# Side-chain replacements in a nanobody against an N-acetyltransferase domain-containing protein

The target is an N-acetyltransferase domain-containing protein from Acidobacteriaceae.

Target sequence: MMNNDPSQKLMGRFKIEREGQISYLAYEIDGHKSISLLHTKVAPALRSRGIATELAQMAFEYAKENHLKVEIICPFVYHFLNKHPEYKPLVRTSSAYNPAASTNSR

Starting nanobody, numbered sequentially rather than by an antibody scheme: QVQLQESGGGLVQAGGSLRLSCAASGSSSKPDFMGWYRQAPGKQREFVAISGDDYTIYAGSVKGRFTISRDNAKNTVYLQMNSLEPEDTAVYYCNVGVDDEEYWGQGTQVTVSA

This is the structural model for those sequences.
Amino acid sequence: MMNNDPSQKLMGRFKIEREGQISYLAYEIDGHKSISLLHTKVAPALRSRGIATELAQMAFEYAKENHLKVEIICPFVYHFLNKHPEYKPLVRTSSAYNPAASTNSR
Amino acid sequence: QVQLQESGGGLVQAGGSLRLSCAASGSSSKPDFMGWYRQAPGKQREFVAISGDDYTIYAGSVKGRFTISRDNAKNTVYLQMNSLEPEDTAVYYCNVGVDDEEYWGQGTQVTVSA
């Protein structure tokens, strides 16, 4: 796209619309390098249908397709990653924060 | 519908300990996960710890010093904080996930003095 400024941040939302209700996972893209997954909001009428999981999967598939490292902020995305460890290689580990470091084999 | 009630914050000297509690009420569904985040003044909220059914994850900065645990009979999550450092000073927020929805507590202040 037209993002040549490495300091420019792009804000957005992955969305699912069902039955007239919008659920989303908010994100921020930092240049062309990483995507931060900020928070998830599932429409109250649509809870318990796995929509938060669908949104997280959309985000990780988008990051994979666009060669972005994922930085996790949203608590549900941490939960998702532990249930879907195949996405673990996409997660950025450049901060003191490392979700994969505490996961044990069981 | 879920209401979160946090407690246990306070002022403590470096090297000391505190135990935070967060009780979840108002939901008949078992939480998918319960956890803690914190926010220091002028900083973004950061992950501390999360407990799910079969896993526990800690931020690297607190690993070995903090322990998250749950009492499922009371739908309560605890954070035992040992070897506290001034850098641990923050408002600590309880976080609970139930049925694709996240709930947040009002926060409890933890202040660690040198």

Nothing here is measured in a laboratory: the structures are predicted, and each effect is judged from how a model rates the interface.

## 1. Phe33Tyr

The first candidate carries Phe33Tyr, and predicted affinity is essentially unchanged. In the binder's CDR1 loop, Phe33 rests against target Pro75, Phe76 and His79. Tyrosine preserves this ring packing and adds a hydrogen bond to the backbone of target Phe76. A hydroxyl must shed water to enter an interface, so the new bond may only repay that cost. The starting design remains the reference, the best design so far against which each candidate is compared.

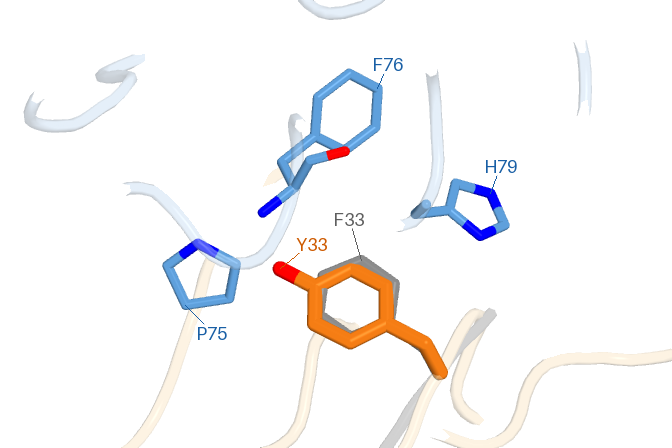
Phe33Tyr, with the old side chain in gray, the new one in orange, and target Pro75, Phe76 and His79 in blue. In every panel, a dashed line is a polar contact in that particular model; the discussion ignores those that don't recur across predictions.

## 2. Asp100Glu

With Asp100Glu in CDR3, predicted affinity stays about level. Binder Asp100 hydrogen-bonds to the backbone of target Ser48, Arg49 and Gly50 and touches Val42 and Ala52. Glutamate, longer by a methylene, bonds to the backbone of target Ser48, Gly50, Ile51 and Ala52 and lies against Gly50 and Ala52. Backbone NH groups are good partners for a carboxylate, and in this setting the target seems to accept either reach. The reference keeps aspartate.

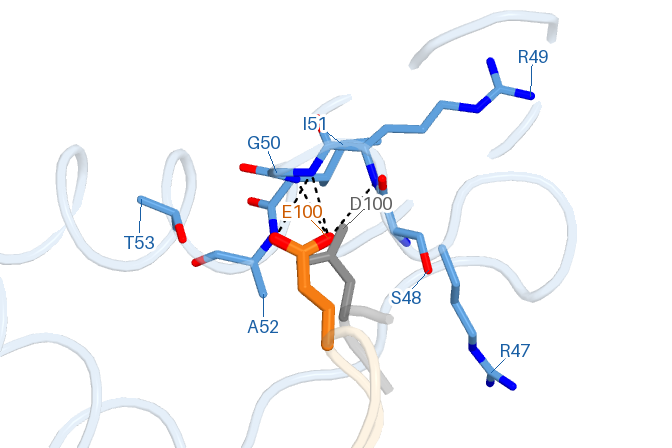
Asp100Glu beside the target segment from Arg47 to Thr53.

## 3. Ile50Leu

The CDR2 replacement Ile50Leu increases predicted affinity. Both side chains lean on target Tyr78, a helix residue, so the contacts alone do not explain the gain. Leucine has the same volume as isoleucine but branches farther from the backbone, which may let it sit more comfortably against the ring. This candidate becomes the reference.

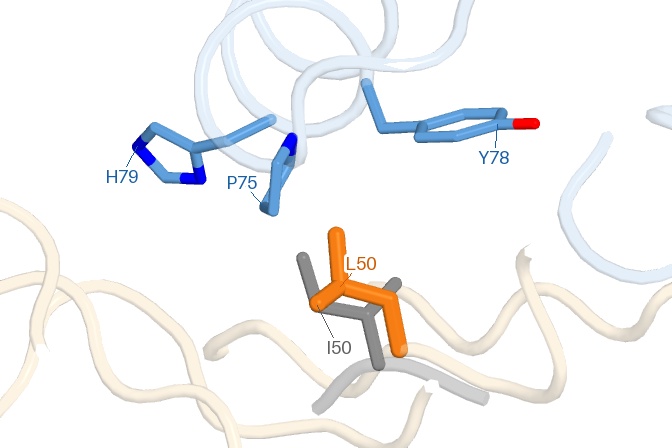
Ile50Leu with target Pro75, Tyr78 and His79.

## 4. Asp100Ser

Asp100Ser brings a large decrease in predicted affinity. In the reference, binder Asp100 hydrogen-bonds to the backbone of target Ser48, Arg49, Gly50 and Ala52. The model cannot place the serine variant reliably, so its contacts are unknown. A short, neutral hydroxyl probably cannot engage this stretch of backbone as a carboxylate does. The replacement is dropped.

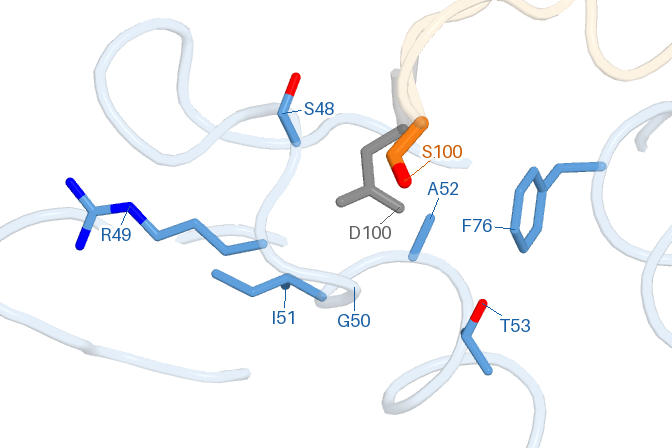
Asp100Ser laid onto the reference pose, with target Ser48 through Thr53 and Phe76.

## 5. Tyr55Gln

For Tyr55Gln in CDR2, predicted affinity decreases. Binder Tyr55 lies against His79 and Asn82 on the target helix and hydrogen-bonds to His79. The candidate yields no dependable complex to compare. Glutamine can still form hydrogen bonds, but it is flexible and lacks the broad ring face, which may be what the helix needs here. Tyr55 stays.

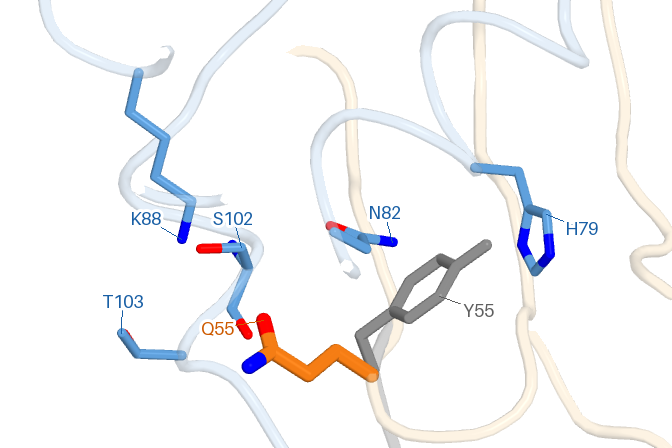
Tyr55Gln with target residues including His79 and Asn82.

## 6. Tyr55Trp

Tyr55Trp puts a larger ring at the same position, and predicted affinity decreases sharply. The binding mode becomes uncertain, so we cannot tell whether the contacts with target His79 and Asn82 survive. Aromatic character alone appears insufficient: an indole is bulkier than a phenol and presents its hydrogen-bond donor in a different place. The reference is unchanged.

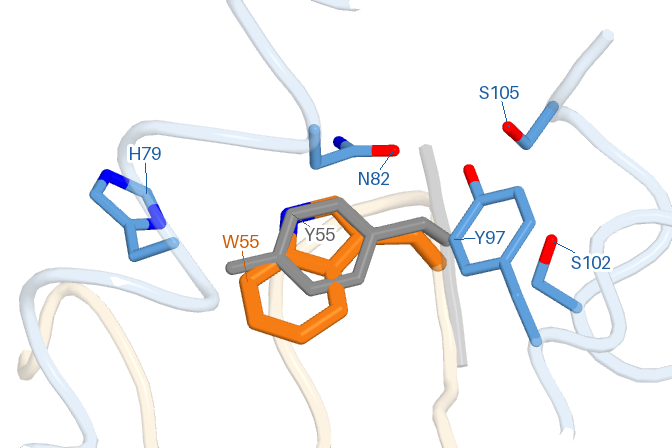
Tyr55Trp with target His79, Asn82, Tyr97, Ser102 and Ser105.

## 7. Tyr55Val

The next candidate, Tyr55Val, shows a large decrease in predicted affinity. Again there is no trustworthy arrangement to inspect. Valine is short and has no polar group to replace the hydrogen bond to target His79. Taken together, the replacements at this position suggest that tyrosine's ring size, reach and hydroxyl work in combination, and it is retained.

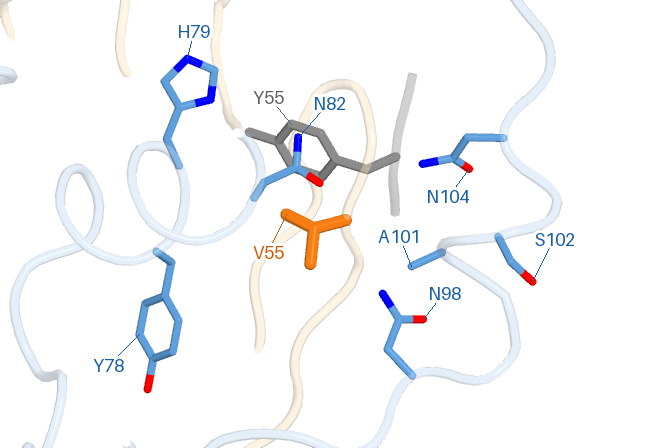
Tyr55Val with target residues including Tyr78, His79 and Asn82.

## 8. Leu50Phe

Leu50Phe decreases predicted affinity steeply. Binder Leu50 touches target Tyr78, whereas the phenylalanine variant has no well-defined position on the target. Aromatic rings often pair well, but only where there is room, and this site may be too tight for a larger, rigid side chain. Since isoleucine also does less well than leucine, shape seems to matter more than added hydrophobic surface. Leu50 is kept.

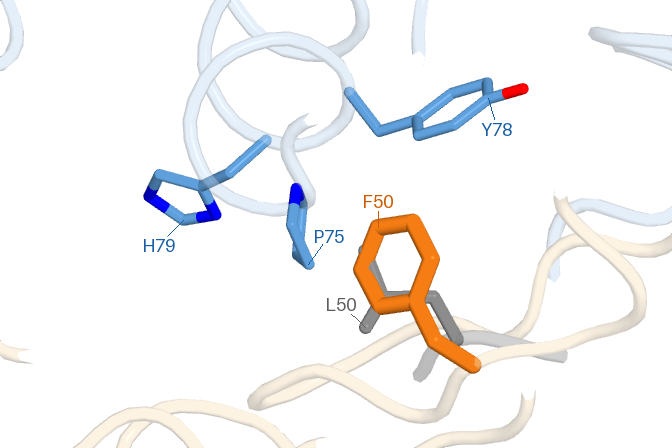
Leu50Phe with target Pro75, Tyr78 and His79.

## 9. Asp100Asn

With Asp100Asn, predicted affinity decreases greatly. The model gives no reliable picture of what replaces the aspartate's bonds to the target backbone around Ser48 to Ala52. The comparison is still instructive, because asparagine has nearly the same shape but loses the charge and trades an acceptor oxygen for a donor NH2. This points to the carboxylate itself as important. The reference retains Asp100.

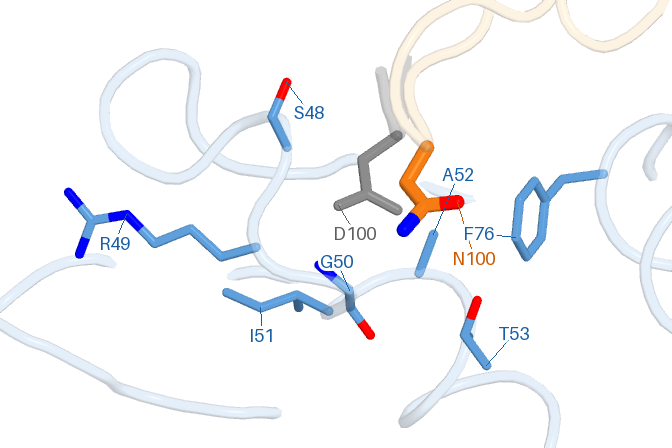
Asp100Asn beside target Ser48 through Thr53 and Phe76.

## 10. Gly97Trp

Gly97Trp exchanges the smallest residue for the largest in CDR3, and predicted affinity increases. The glycine has no persistent contact with the target, while tryptophan reaches target Thr40 on a strand and Phe76 on the helix. The indole plausibly covers nonpolar surface that the binder had left unused.

Some contacts disappear elsewhere. Binder Tyr37 stops packing against target Ile73, binder Leu50 loses target Tyr78, and binder Asp100 gives up its hydrogen bond to the backbone of target Arg49. The new packing apparently outweighs these losses, and Trp97 joins Leu50 in the reference.

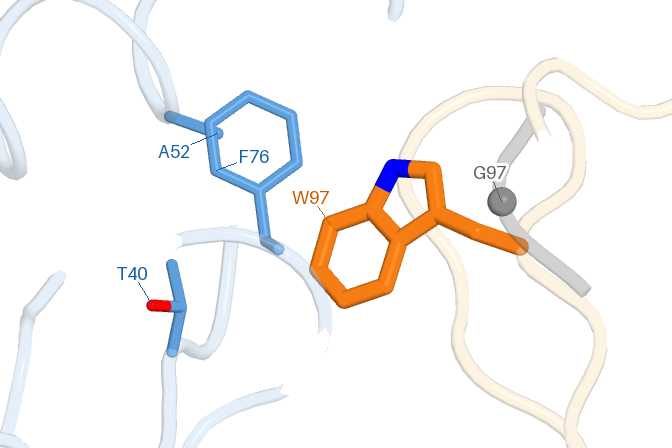
Gly97Trp with target Thr40, Ala52 and Phe76.

## 11. Phe33Ser

Phe33Ser causes a large decrease in predicted affinity. The binder's phenyl ring spans target Pro75, Phe76 and His79, and without it the model finds no convincing complex. Serine is small and polar, so it likely leaves a gap against these rings. The reference keeps Phe33.

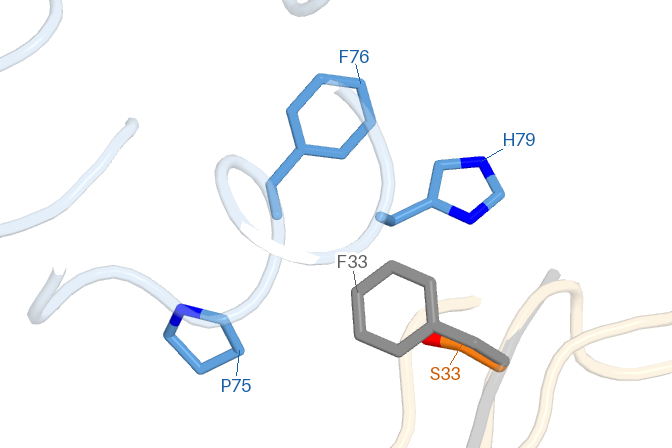
Phe33Ser superimposed on the reference pose, with target Pro75, Phe76 and His79.

## 12. Ile57Arg

When Ile57Arg is introduced into CDR2, predicted affinity decreases strongly. In the reference, binder Ile57 nestles against target Tyr78 and Tyr97; the arginine's contacts cannot be assigned with confidence. A compact hydrocarbon suits these aromatic neighbors, whereas a long, charged side chain may be hard to fit and costly to strip of water. The candidate is set aside.

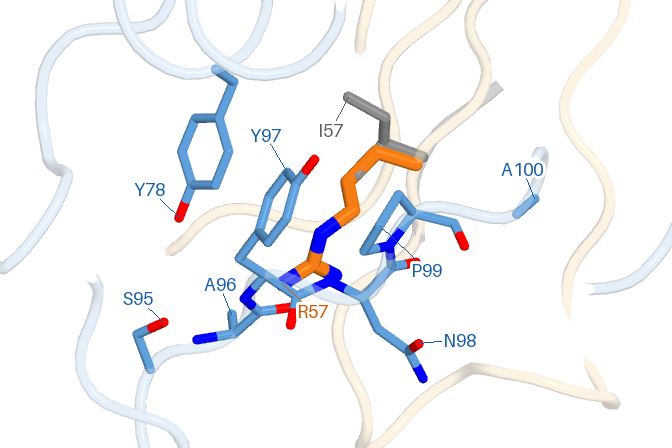
Ile57Arg laid onto the reference pose, with target Tyr78 and Ser95 through Ala100.

## 13. Asp54Asn

Asp54Asn, also in CDR2, increases predicted affinity. Binder Asp54 forms a salt bridge with target Lys83 in the starting design, but it has no lasting target contact in the current reference, and neither does the asparagine. The gain in contacts lies elsewhere, as binder Trp97 now also touches target Ala52.

Local contacts therefore do not explain the result. Removing a negative charge next to binder Asp53 might ease repulsion within the loop, but that is conjecture. Asn54 is carried forward in the new reference.

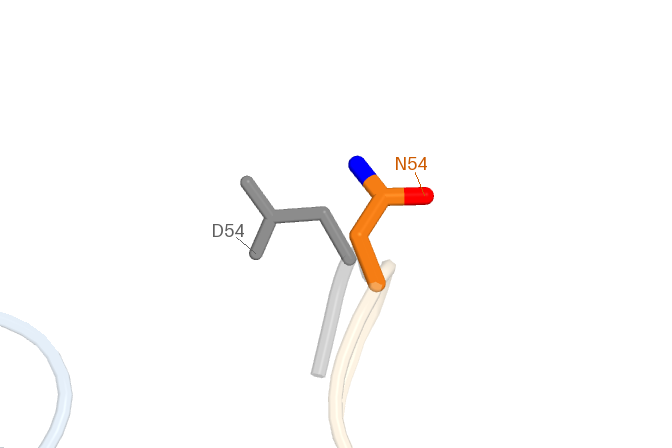
Asp54Asn, with no target residue near enough to be drawn.

## 14. Asp32Val

The CDR1 replacement Asp32Val gives an increase in predicted affinity. The aspartate only grazes target His79, while valine packs against it. In addition, binder Leu50 regains target Tyr78 and picks up His79, and binder Trp97 extends to target Val42. A small nonpolar group is easier to bury than a carboxylate, which may let the binder settle more closely on the helix. The reference now includes Val32.

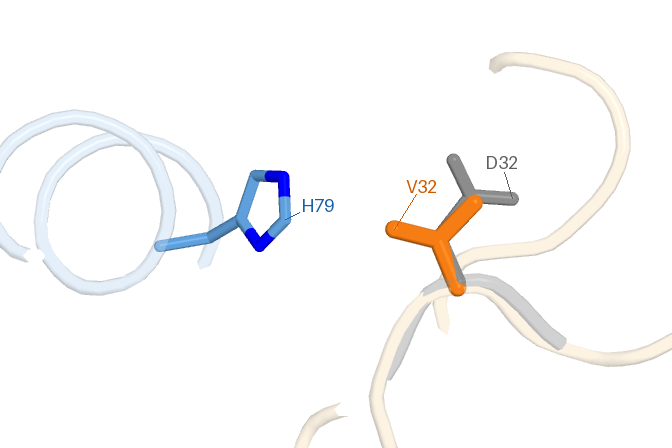
Asp32Val next to target His79.

## 15. Asp100Glu

Asp100Glu is tried on the updated reference, and predicted affinity decreases sharply. Binder Asp100 now lies against target Val42 and Arg47 and hydrogen-bonds to the Ser48 backbone. Glutamate keeps these contacts, touches target Gly50, and adds bonds to the backbone of Arg49, Ile51 and Ala52. However, the binder shifts on the target, and its Trp97 loses target Val42.

The same replacement is neutral in candidate 2. A reasonable reading is that the remodelled interface can take the extra length only by moving away from a better fit. More hydrogen bonds at one residue need not improve the whole complex. Asp100 stays.

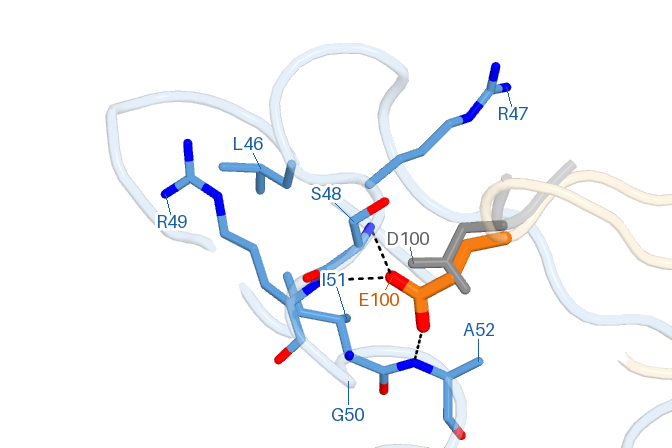
Asp100Glu beside the target segment from Leu46 to Ala52.

## 16. Phe33Tyr

Repeating Phe33Tyr on this reference produces a large decrease in predicted affinity. As in candidate 1, tyrosine keeps the packing against target Pro75, Phe76 and His79 and adds a bond to the Phe76 backbone, so the contacts do not account for the different outcome. Perhaps there is less room for a hydroxyl now that binder Val32, Leu50 and Trp97 share this patch, although no candidate isolates the cause. Phenylalanine is retained.

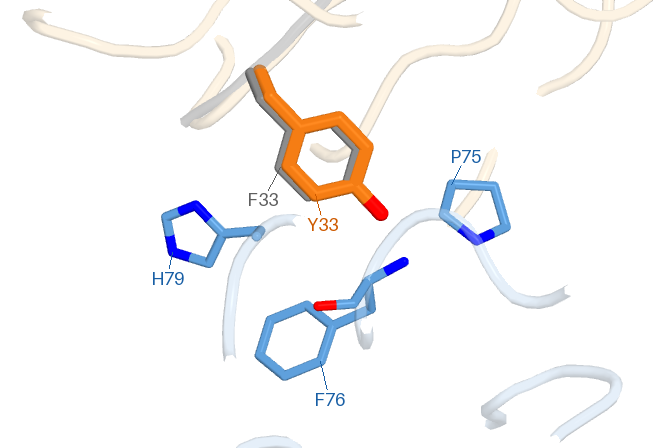
Phe33Tyr with target Pro75, Phe76 and His79.

## 17. Asp100Phe

With Asp100Phe, predicted affinity decreases by a wide margin. The aspartate combines packing against target Val42 and Arg47 with a hydrogen bond to the Ser48 backbone, while the variant cannot be positioned with any certainty. A phenyl ring cannot make that bond, and it probably adds too much bulk as well. The reference stands.

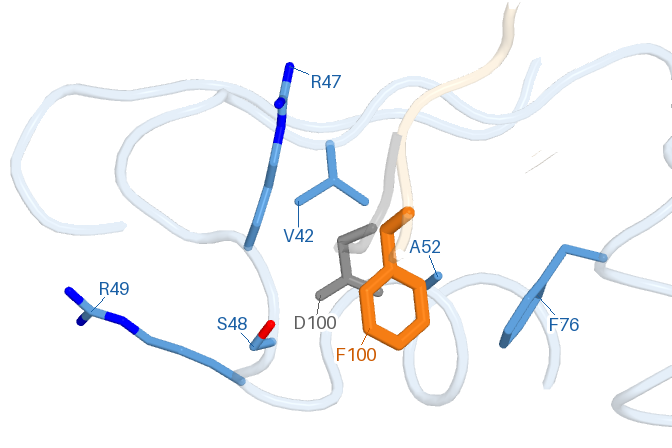
Asp100Phe with target Val42, Arg47, Ser48, Arg49, Ala52 and Phe76.

## What the target wants from a binder

The best design is candidate 14, which carries Asp32Val + Ile50Leu + Asp54Asn + Gly97Trp. Its predicted affinity is far higher than that of the starting design, and its interface is modelled with confidence.

Final sequence: QVQLQESGGGLVQAGGSLRLSCAASGSSSKPVFMGWYRQAPGKQREFVALSGDNYTIYAGSVKGRFTISRDNAKNTVYLQMNSLEPEDTAVYYCNVWVDDEEYWGQGTQVTVSA

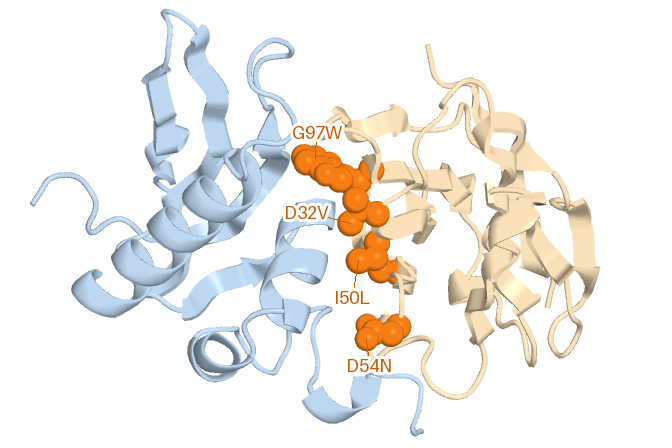
The final complex, with the target in pale blue, the binder in pale orange, and side chains that differ from the start as orange spheres.

The predictions favor closely fitted nonpolar and aromatic side chains along the target helix bearing Pro75, Phe76, Tyr78 and His79. On the binder, this means valine at 32, phenylalanine at 33, leucine at 50, isoleucine at 57, and a tyrosine at 55 that both packs and hydrogen-bonds. Tryptophan at 97 extends the covered surface from target Phe76 to Thr40, Val42 and Ala52. Binder framework residues Tyr37, Phe47 and Trp104 also lie against the helix, though no replacement tests them.

At the target loop around Arg47 and Ser48, the predictions favor a short carboxylate, the binder's Asp100. The final model also has salt bridges from binder Glu101 to target Lys41 and Arg47, and from binder Asp53 to target Lys83, whose contributions are untested. At binder position 54, neutral asparagine is preferred to aspartate despite making no lasting contact.

The changes to avoid in the binder, according to the predictions, are removing the ring at 33, adding one at 50, putting arginine at 57, exchanging Tyr55 for glutamine, tryptophan or valine, and removing the charge at 100. Even the conservative Phe33Tyr and Asp100Glu, harmless in the starting design, are strongly disfavored in the final one, so a replacement tolerated in one design needs checking again once the interface around it changes.